# Designing an antibody Fv against a Verrucomicrobiaceae HMA domain-containing protein

The target, an HMA domain-containing protein from Verrucomicrobiaceae: MIEIEVYAPGLRAESNLLELRGQMDLFQQVNYKVDANHDLVYFEVKDPQTITMQQIMECFTNIGLAPRLVGQAPEGWN

The starting Fv, numbered sequentially along its heavy (H:) and light (L:) chains: VH: EVQLVESGGGLVQPGGSLRLSCATSGYEIAYRRAHWMRQAPGKGLEWVAGIRPARDQTSYADSVKGRFTISVDKSKNTLYLQMNSLRAEDTAVYYCARDLPGLKPGSTGTFDVWGQGTLVTVSS VL: DIQMTQSPSSLSASVGDRVTITCRASQDISNKLNWYQQKPGKAPKLLIYYASTLQSGVPSRFSGSGSGTDYTLTISSLQPEDFATYYCQQSYSIPLTFGAGTKVEIK

A model of the two together, with the target as the first chain:
Amino acid sequence: MIEIEVYAPGLRAESNLLELRGQMDLFQQVNYKVDANHDLVYFEVKDPQTITMQQIMECFTNIGLAPRLVGQAPEGWN
Amino acid sequence: EVQLVESGGGLVQPGGSLRLSCATSGYEIAYRRAHWMRQAPGKGLEWVAGIRPARDQTSYADSVKGRFTISVDKSKNTLYLQMNSLRAEDTAVYYCARDLPGLKPGSTGTFDVWGQGTLVTVSS
Amino acid sequence: DIQMTQSPSSLSASVGDRVTITCRASQDISNKLNWYQQKPGKAPKLLIYYASTLQSGVPSRFSGSGSGTDYTLTISSLQPEDFATYYCQQSYSIPLTFGAGTKVEIK
């Protein structure tokens, strides 16, 4: 199980929150919690073999956001 | 299971109007882009219109611009195509389809789920 | 507008044959090319997107290749359920456009 936090400026806009849910529909194995007031999303990845960090970051770039990982990258996951 | 079901097709005279509906289930229509395509009898596929509901952005083929309006009712999970000033060349089976997510900003048009289609015939 | 030229318009083949269908765009579309299968009286079904990525549930005998303006759908060993019409479609720019289709018939 891997936990990460992603910051994406502008995420709190309703249009971005709606479209992020559309992106996350591709990844049913990933739990997430949105902190809209701080433009943050917390992810919990049950099976790191089924999804990459790049795929998670692409959920944001595909809708026009510039995501950044908060803190250290998990070891051995990419 | 994701399903799209079109309705509202029929016979209409030239210059008439018709509203097509696409009832969606298994996902929230507000989260994804959606499109209408059409196929004239014995002919190929033609893209008609698209919508990005989260941003209220619409686009149309030149052949229908100004006559057709694509819209979404998020509360009914339903896509619409209002067709006005119908012409004989609008005769086709009309399909609604969902866009695949994961495309770059400003890019669209991969249709991962389609409805079964509804026939529109424009004839005197 | 981007024109999609698909060839051949039809072909006859036997079960087990290797089938190749081509699609040419009037400009570079940067691999934003999709392939659909359509059977009579049915809606199209997505086979391949982004030139070469297989949609979930599509048999591995289907493959896509190409770049720039020239793209190819290949069926490595034709099966009875593969007799259908195939369409390419560009997703590079609005208006979205399809090829005219290739009908694959039993020989």

Every structure and every change in binding described here is predicted, not measured.

## Trial 1: H:p.Tyr31Arg, H:p.Arg32Lys, H:p.Arg52Tyr, H:p.Leu103Phe

These swaps are predicted to underperform the starting Fv, which remains the working design. Originally, H:Tyr31 lies against target Leu18 and Arg21, H:Arg32 covers target Gly22, H:Arg52 forms a salt bridge with target Glu19, and H:Leu103 grazes target Asn62. The variant cannot be placed reliably, so its contacts are unknown. Losing the charge pair is one plausible cost.

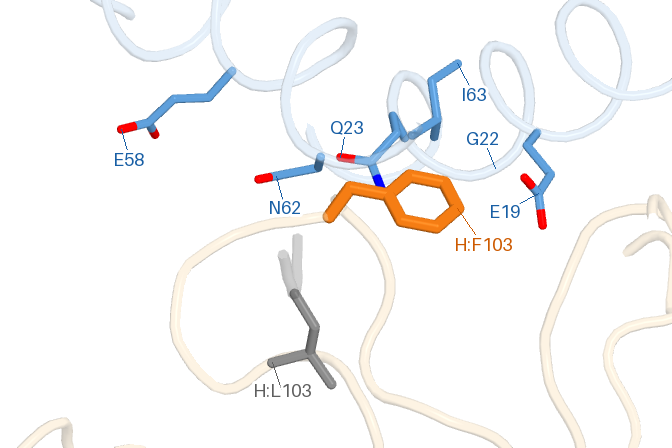
H:p.Leu103Phe laid onto the earlier pose, with the old side chain gray, the new one orange, and target residues including Asn62 and Ile63 blue. Each close-up shows one of several predicted models, with close polar atoms joined by dashes; the discussion ignores those that don't recur across predictions.

## Trial 2: H:p.Arg52Tyr, H:p.Arg55Phe, H:p.Pro105His

This variant shows reduced predicted binding. In the working design, both arginines pair with target Glu19, and H:Arg55 also hydrogen-bonds to target Ser15, Asn16 and the Ile63 backbone. H:Pro105 rests on target Asn62. No dependable pose emerges, but neither aromatic replacement supplies an arginine's charge, and phenylalanine lacks its hydrogen-bonding groups too.

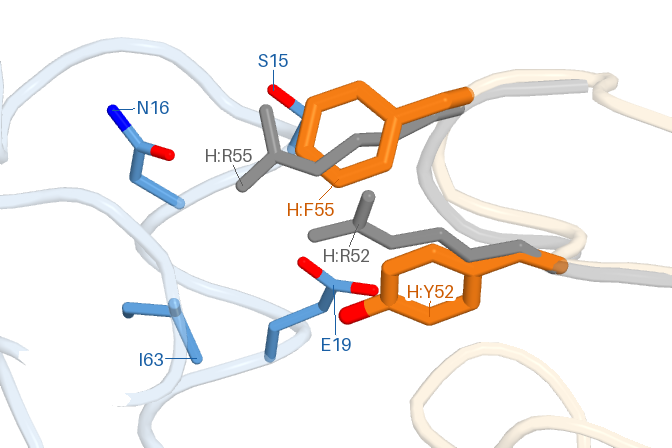
H:p.Arg55Phe and H:p.Arg52Tyr overlaid on the earlier pose, beside target Ser15, Asn16, Glu19 and Ile63.

## Trial 3: H:p.Tyr31Ile, H:p.Ala54Pro, H:p.Arg55Ser

Evaluated for binding, these swaps draw an unfavorable prediction. H:Ala54 normally sits against target Ser15, Leu18 and Glu19. Proline could distort that loop, serine is probably too short to reach all of H:Arg55's partners, and isoleucine removes the ring lying on target Leu18. Without a trustworthy pose, these remain inferences.

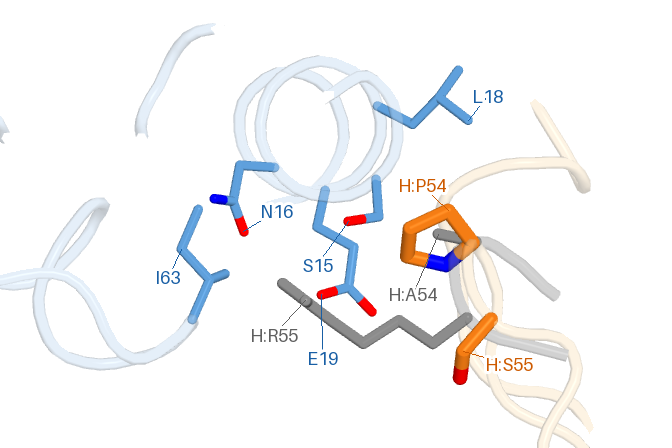
H:p.Arg55Ser and H:p.Ala54Pro on the earlier pose, near target Ser15, Leu18 and Glu19.

## Trial 4: H:p.Arg32Phe, H:p.Arg55Tyr

Against the working design, this pair is predicted to fall short. Aromatic rings replace the arginine over target Gly22 and the one bonded to target Ser15, Asn16 and Glu19. The lost polar network may matter here, but the binding geometry is unresolved and neither swap can be blamed alone.

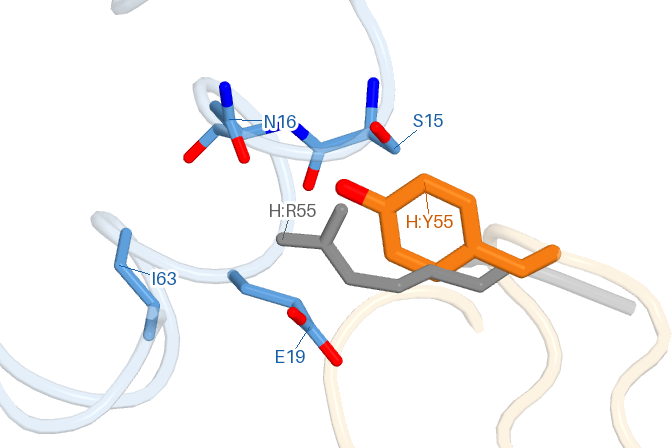
H:p.Arg55Tyr superimposed on the earlier pose, with target Ser15, Asn16 and Glu19.

## Trial 5: H:p.Ala30Tyr, H:p.Arg52Gly, H:p.Ala54Val, H:p.Pro101Tyr

The variant shows weaker modelled binding. Glycine deletes the H:Arg52 salt bridge, while the other swaps add bulk: H:Ala30 skims target Leu18, H:Ala54 presses on the same helix, and H:Pro101 fits against target Gly22, Gln23 and Leu26. Crowding may compound the lost charge, though no reliable structure confirms it.

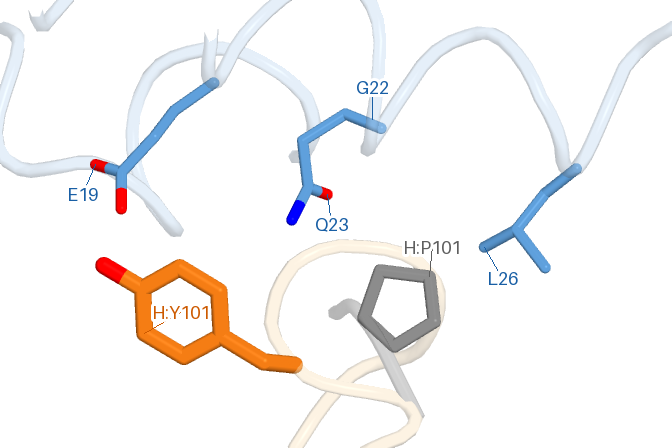
H:p.Pro101Tyr placed on the earlier pose, facing target Gly22, Gln23 and Leu26.

## Trial 6: H:p.Tyr31Ser, H:p.Arg32His, H:p.Gly102Asp, H:p.Leu103Asn

The computed call on this set is unfavorable. Beforehand, the H:Gly102 backbone hydrogen-bonds to target Asn62; afterward, the complex is too uncertain to read. Aspartate may restrict a turn that glycine adopts easily, and serine offers target Leu18 and Arg21 much less surface than H:Tyr31 does.

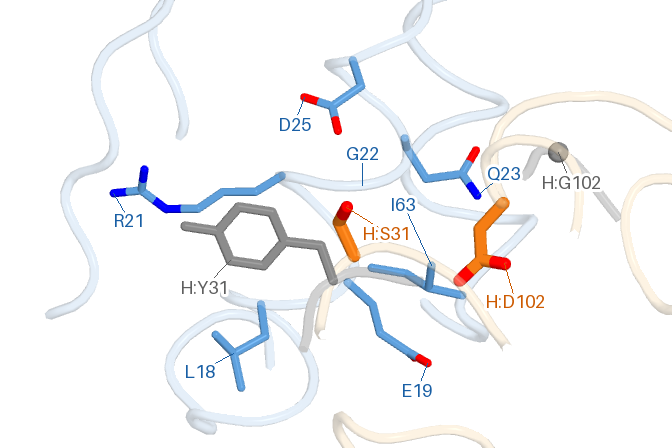
H:p.Gly102Asp and H:p.Tyr31Ser on the earlier pose, with target Leu18, Glu19, Arg21 and Ile63.

## Trial 7: H:p.Tyr31Trp, H:p.Arg55Glu, H:p.Pro105Leu

This set is predicted to underperform the working design. Replacing H:Arg55 with glutamate puts a negative charge where a positive one pairs with target Glu19, so repulsion is a reasonable suspicion. The other swaps enlarge side chains touching target Leu18 and Asn62, but the variant has no settled pose to inspect.

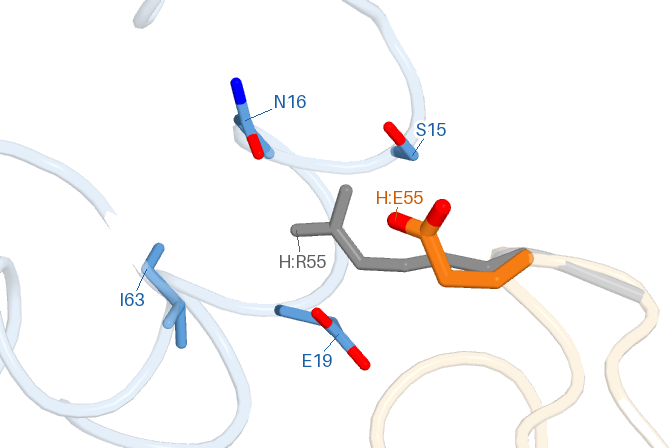
H:p.Arg55Glu overlaid on the earlier pose, beside target Ser15, Asn16 and Glu19.

## Trial 8: H:p.Ala54Tyr, H:p.Leu103Gln, H:p.Lys104Tyr

The variant shows reduced predicted binding, so the starting Fv is still the working design. H:Leu103 and H:Lys104 only brush target Asn62, whereas H:Ala54 nestles among target Ser15, Leu18 and Glu19. A tyrosine may not fit in that methyl group's space, although the new contacts cannot be assigned.

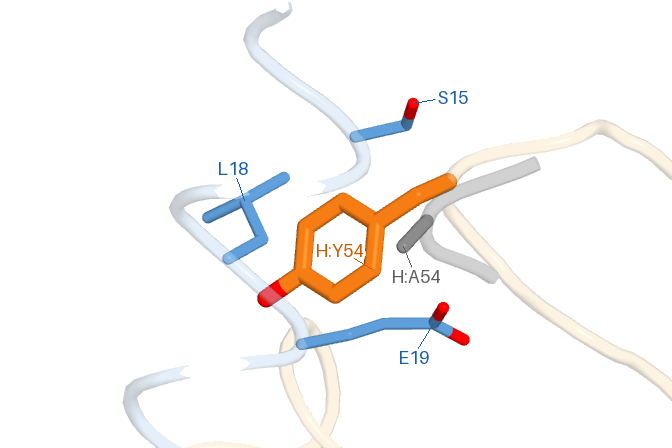
H:p.Ala54Tyr laid onto the earlier pose, against target Ser15, Leu18 and Glu19.

## Trial 9: H:p.Arg32Phe, H:p.Leu103Gly, L:p.Ser91Gly, L:p.Leu96Val

The predicted effect on binding is favorable, and all four swaps enter the working design. H:Phe32 covers target Gly22 as arginine did; a helical glycine leaves exposed backbone on which a flat ring can lie. H:Gly103 still only grazes target Asn62, and neither light-chain position holds a lasting contact.

Elsewhere, H:Tyr31 reaches target Gly22, H:Arg52 hydrogen-bonds to the target Ile63 backbone, and H:Pro105 loses its packing against target Asn62. The smaller residues may let the loops resettle. H:Phe32 also appears in the losing trial 4, so the accompanying swaps matter.

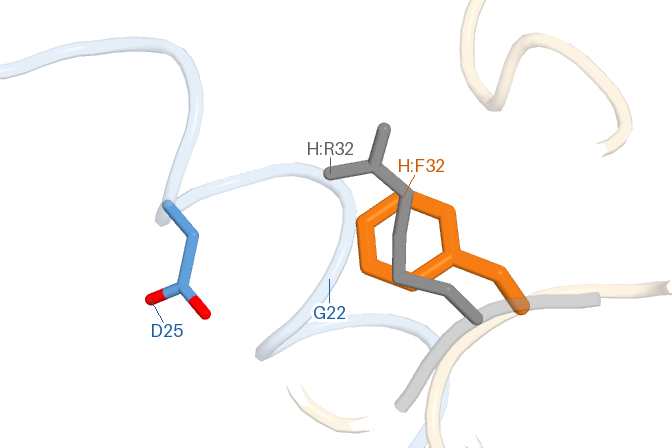
H:p.Arg32Phe with target Gly22 and Asp25.

## Trial 10: H:p.Arg55Tyr, H:p.Gln57Glu, H:p.Asp99Gly

These swaps are predicted to outperform the working design and are carried forward. H:Tyr55 keeps a hydrogen bond to target Asn16 and lies across target Ser15, Asn16 and Glu19, giving up arginine's salt bridge and its bond to target Ile63. The other two positions make no consistent contact.

H:Arg33 now pairs with target Glu19, perhaps compensating. Meanwhile H:Arg52 and H:Ala54 stop packing against that glutamate, and H:Arg52 releases target Ile63 but retains its salt bridge. Comparison with trial 4 suggests that tyrosine's value depends on its surroundings.

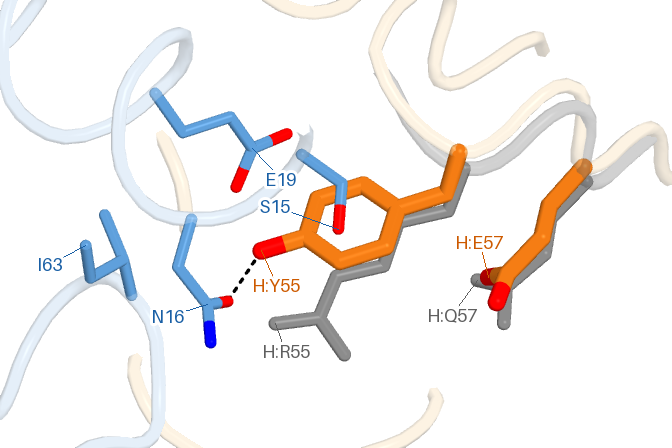
H:p.Arg55Tyr and H:p.Gln57Glu with target Ser15, Asn16, Glu19 and Ile63.

## Trial 11: H:p.Arg52Leu, H:p.Tyr55Phe, L:p.Tyr50Ala

This variant shows greatly reduced predicted binding. Leucine cannot replace the H:Arg52 salt bridge to target Glu19, and phenylalanine lacks the hydroxyl that probably links H:Tyr55 to target Asn16. L:Tyr50 merely skims target Asn62. The first two losses look the likelier causes, but no credible pose is available to check.

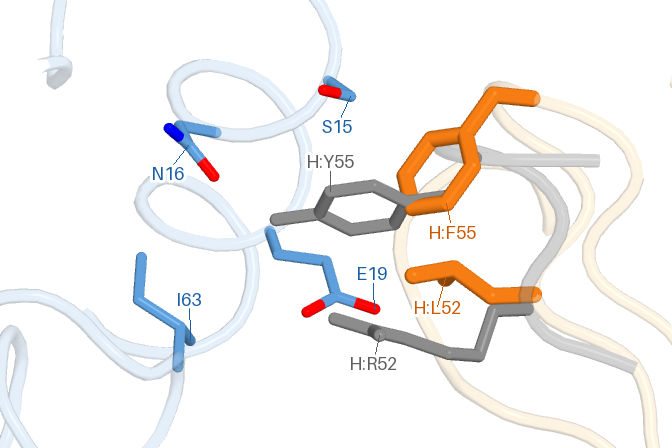
H:p.Tyr55Phe and H:p.Arg52Leu on the earlier pose, near target Asn16 and Glu19.

## Trial 12: H:p.Pro101Ser, L:p.Tyr50Asn

The computed verdict on this pair is strongly unfavorable. In the current working design, H:Pro101 leans on target Asn62 and Ile63. Serine sacrifices both the ring's nonpolar surface and its backbone restraint, which could loosen CDR-H3. The variant's placement is uncertain, and L:Tyr50 may matter despite its marginal contact.

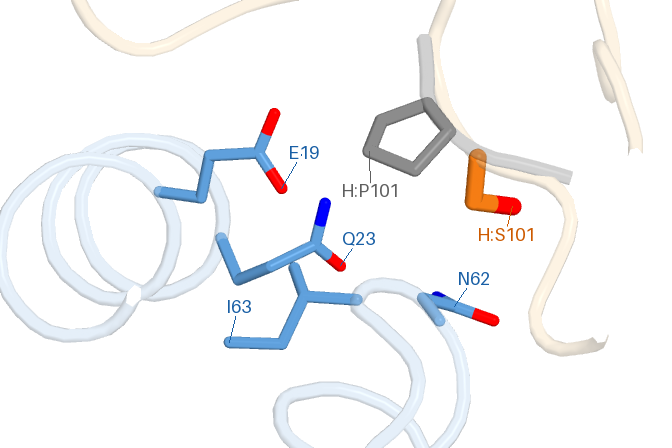
H:p.Pro101Ser with target Glu19, Gln23, Asn62 and Ile63.

## Trial 13: H:p.Arg52His, H:p.Pro101Ile, H:p.Gly103Ser

This set is predicted to fall far below the working design. H:Gly103 by now shares a backbone-to-backbone hydrogen bond with target Asn62, and replacing it along with H:Pro101 may upset the loop's shape. Histidine, shorter and mostly neutral, is also an unlikely substitute for H:Arg52 beside target Glu19. No clear pose separates these possibilities.

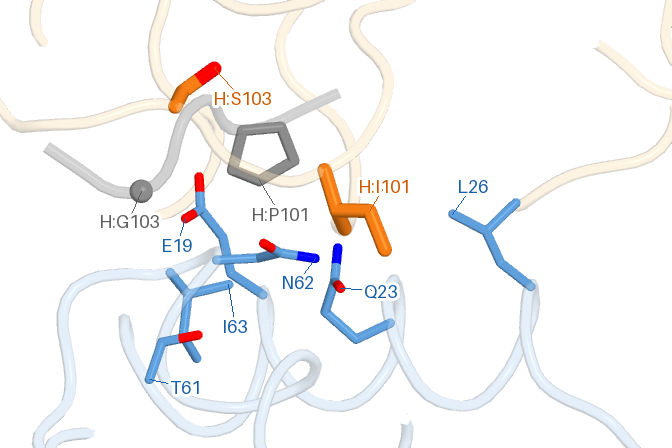
H:p.Pro101Ile and H:p.Gly103Ser overlaid on the earlier pose, with target Gln23, Asn62 and Ile63.

## Trial 14: H:p.Arg33Asn, H:p.Ala54Gln, H:p.Tyr55Leu, H:p.Leu100Gly

The variant shows much weaker modelled binding. It removes the H:Arg33 charge beside target Glu19, the H:Tyr55 hydroxyl near target Asn16, and the H:Leu100 side chain on target Leu26. Glutamine may also crowd target Ser15 and Leu18. The damage could be cumulative, though the new interface cannot be modelled reliably.

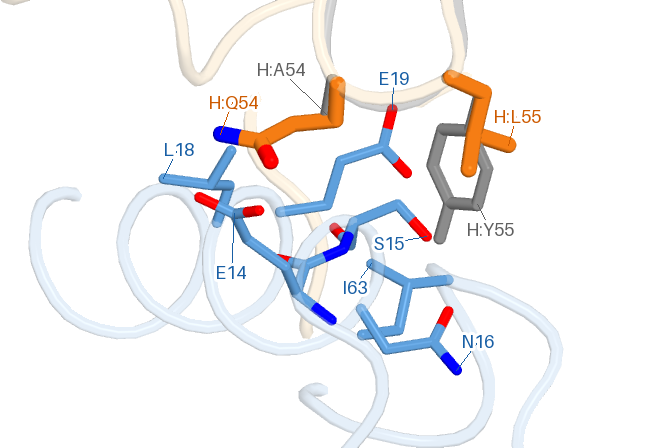
H:p.Tyr55Leu and H:p.Ala54Gln on the earlier pose, beside target Ser15, Asn16, Leu18 and Glu19.

## Trial 15: H:p.Ala30Asp, H:p.Tyr31His

The predicted effect of this pair is unfavorable. H:Asp30 now presses against target Leu18, while H:His31 keeps tyrosine's partners and adds a hydrogen bond to target Asp25. H:Phe32 and H:Pro101 gain packing too, but H:Arg33 loses its salt bridge. The contacts do not clearly explain the decline; stripping water from a carboxylate beside leucine may be a hidden cost.

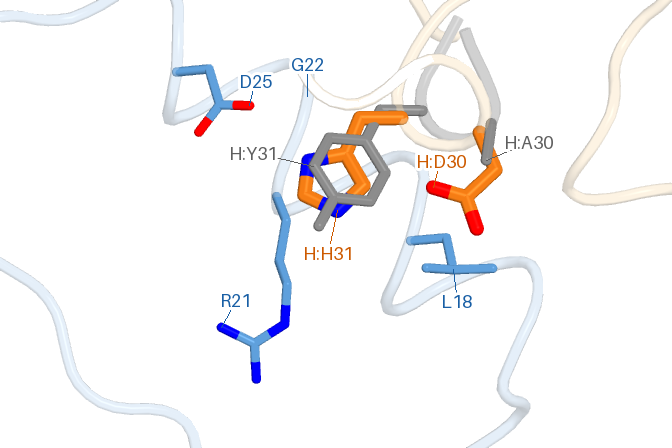
H:p.Tyr31His and H:p.Ala30Asp with target Leu18, Arg21, Gly22 and Asp25.

## Trial 16: H:p.Pro101Thr, H:p.Gly103Leu

These swaps are predicted to underperform the working design by a wide margin. H:Thr101 trades proline's packing against target Asn62 and Ile63 for a hydrogen bond to target Gln23. H:Leu103 loses the backbone bond to target Asn62 and scarcely reaches it. As in trial 13, the proline and glycine seem to support a loop shape that is costly to disturb.

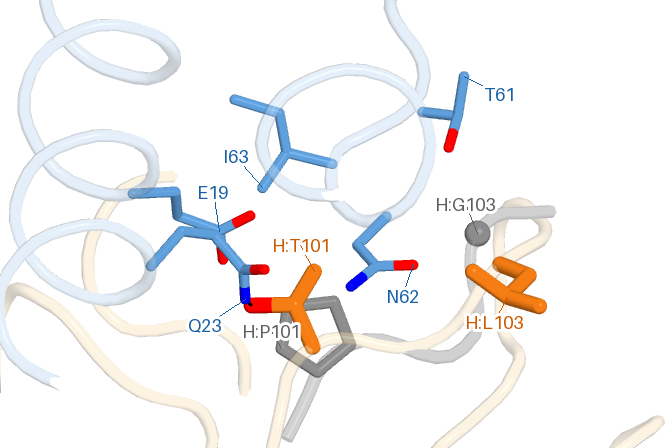
H:p.Pro101Thr and H:p.Gly103Leu with target Gln23, Asn62 and Ile63.

## Trial 17: H:p.Tyr55His, H:p.Leu100Asp

This variant shows essentially unchanged predicted binding, so the working design from trial 10 stays. H:His55 touches target Ser15 and hydrogen-bonds to target Glu19 instead of Asn16. H:Asp100 abandons target Leu26, and the H:Arg33 salt bridge disappears. Gains may offset these losses: H:Ala54 meets target Glu19, while H:Pro101 contacts target Gly22 and bonds through its backbone to target Gln23.

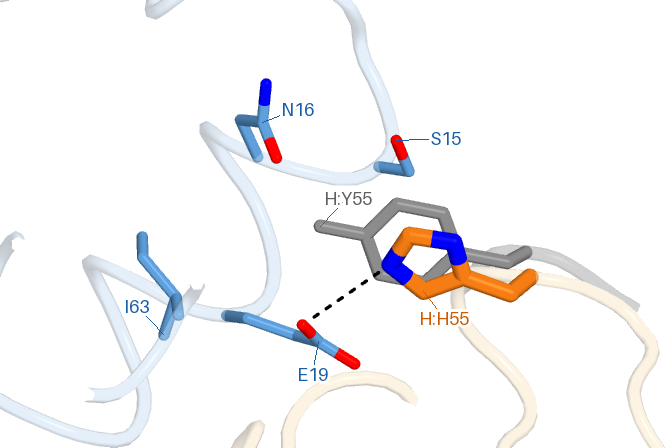
H:p.Tyr55His with target Ser15, Asn16 and Glu19.

## Trial 18: H:p.Leu100Trp, H:p.Ser107Thr

The computed call is favorable, and both swaps join the working design. H:Trp100 keeps leucine's contact with target Leu26, plausibly offering a broader nonpolar face, while H:Thr107 begins to brush target Asn62. H:Phe32 extends to target Asp25, and H:Arg52 and H:Ala54 regain packing against target Glu19, although H:Arg33 loses its salt bridge. Neither swap is tested alone, so the credit belongs to the pair.

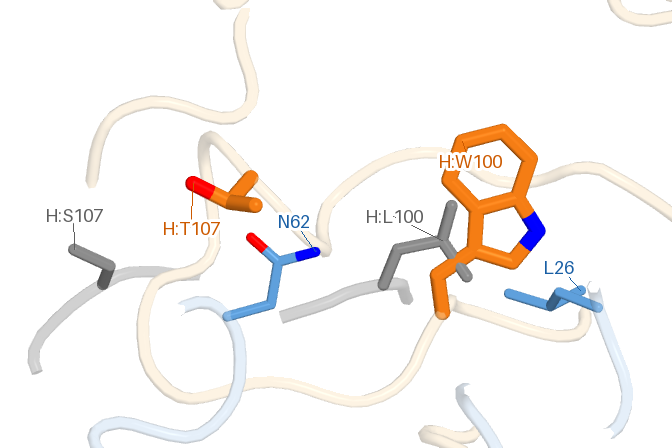
H:p.Leu100Trp and H:p.Ser107Thr with target Leu26 and Asn62.

## The resulting design

The best design combines the swaps of trials 9, 10 and 18. It is predicted to bind far better than the starting Fv, with a confidently modelled interface.

Its sequence: VH: EVQLVESGGGLVQPGGSLRLSCATSGYEIAYFRAHWMRQAPGKGLEWVAGIRPAYDETSYADSVKGRFTISVDKSKNTLYLQMNSLRAEDTAVYYCARGWPGGKPGTTGTFDVWGQGTLVTVSS VL: DIQMTQSPSSLSASVGDRVTITCRASQDISNKLNWYQQKPGKAPKLLIYYASTLQSGVPSRFSGSGSGTDYTLTISSLQPEDFATYYCQQGYSIPVTFGAGTKVEIK

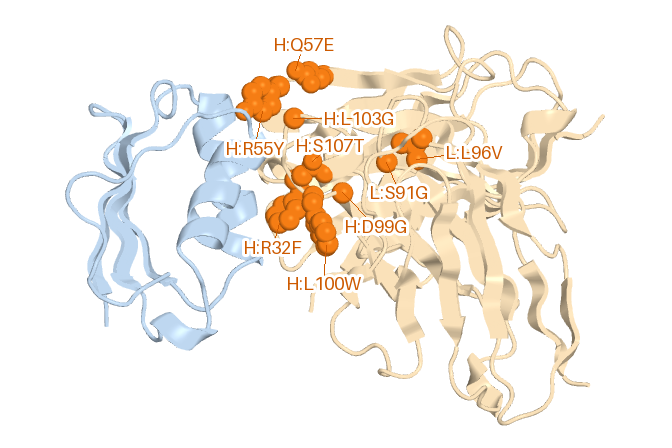
The whole final complex, with the target pale blue, the binder pale orange, and side chains that differ from the start as orange spheres.

## What this target wants from a binder

The predictions favor heavy-chain rings laid along the target's helical face: H:Tyr31 over target Leu18, Arg21 and Gly22, H:Phe32 over target Gly22, Asp25 and Leu26, and H:Trp100 on target Leu26.

Around target Glu19, they favor a positive partner in H:Arg52, a small neighbor in H:Ala54, and a hydrogen-bonding ring in H:Tyr55, which reaches target Asn16. Histidine appears tolerable at that last position.

In CDR-H3, they favor proline followed by two glycines. H:Pro101 fits against target Glu19, Gly22 and Gln23, and the backbones of H:Pro101, H:Gly102 and H:Gly103 bond to target Gln23, Glu19 and Asn62, respectively.

The predictions discourage removing the H:Arg52 charge, enlarging H:Ala54, replacing H:Tyr31 or those three CDR-H3 residues, and putting an acidic or purely nonpolar side chain in place of H:Tyr55. Because every swap comes with others, each preference is an inference from combinations.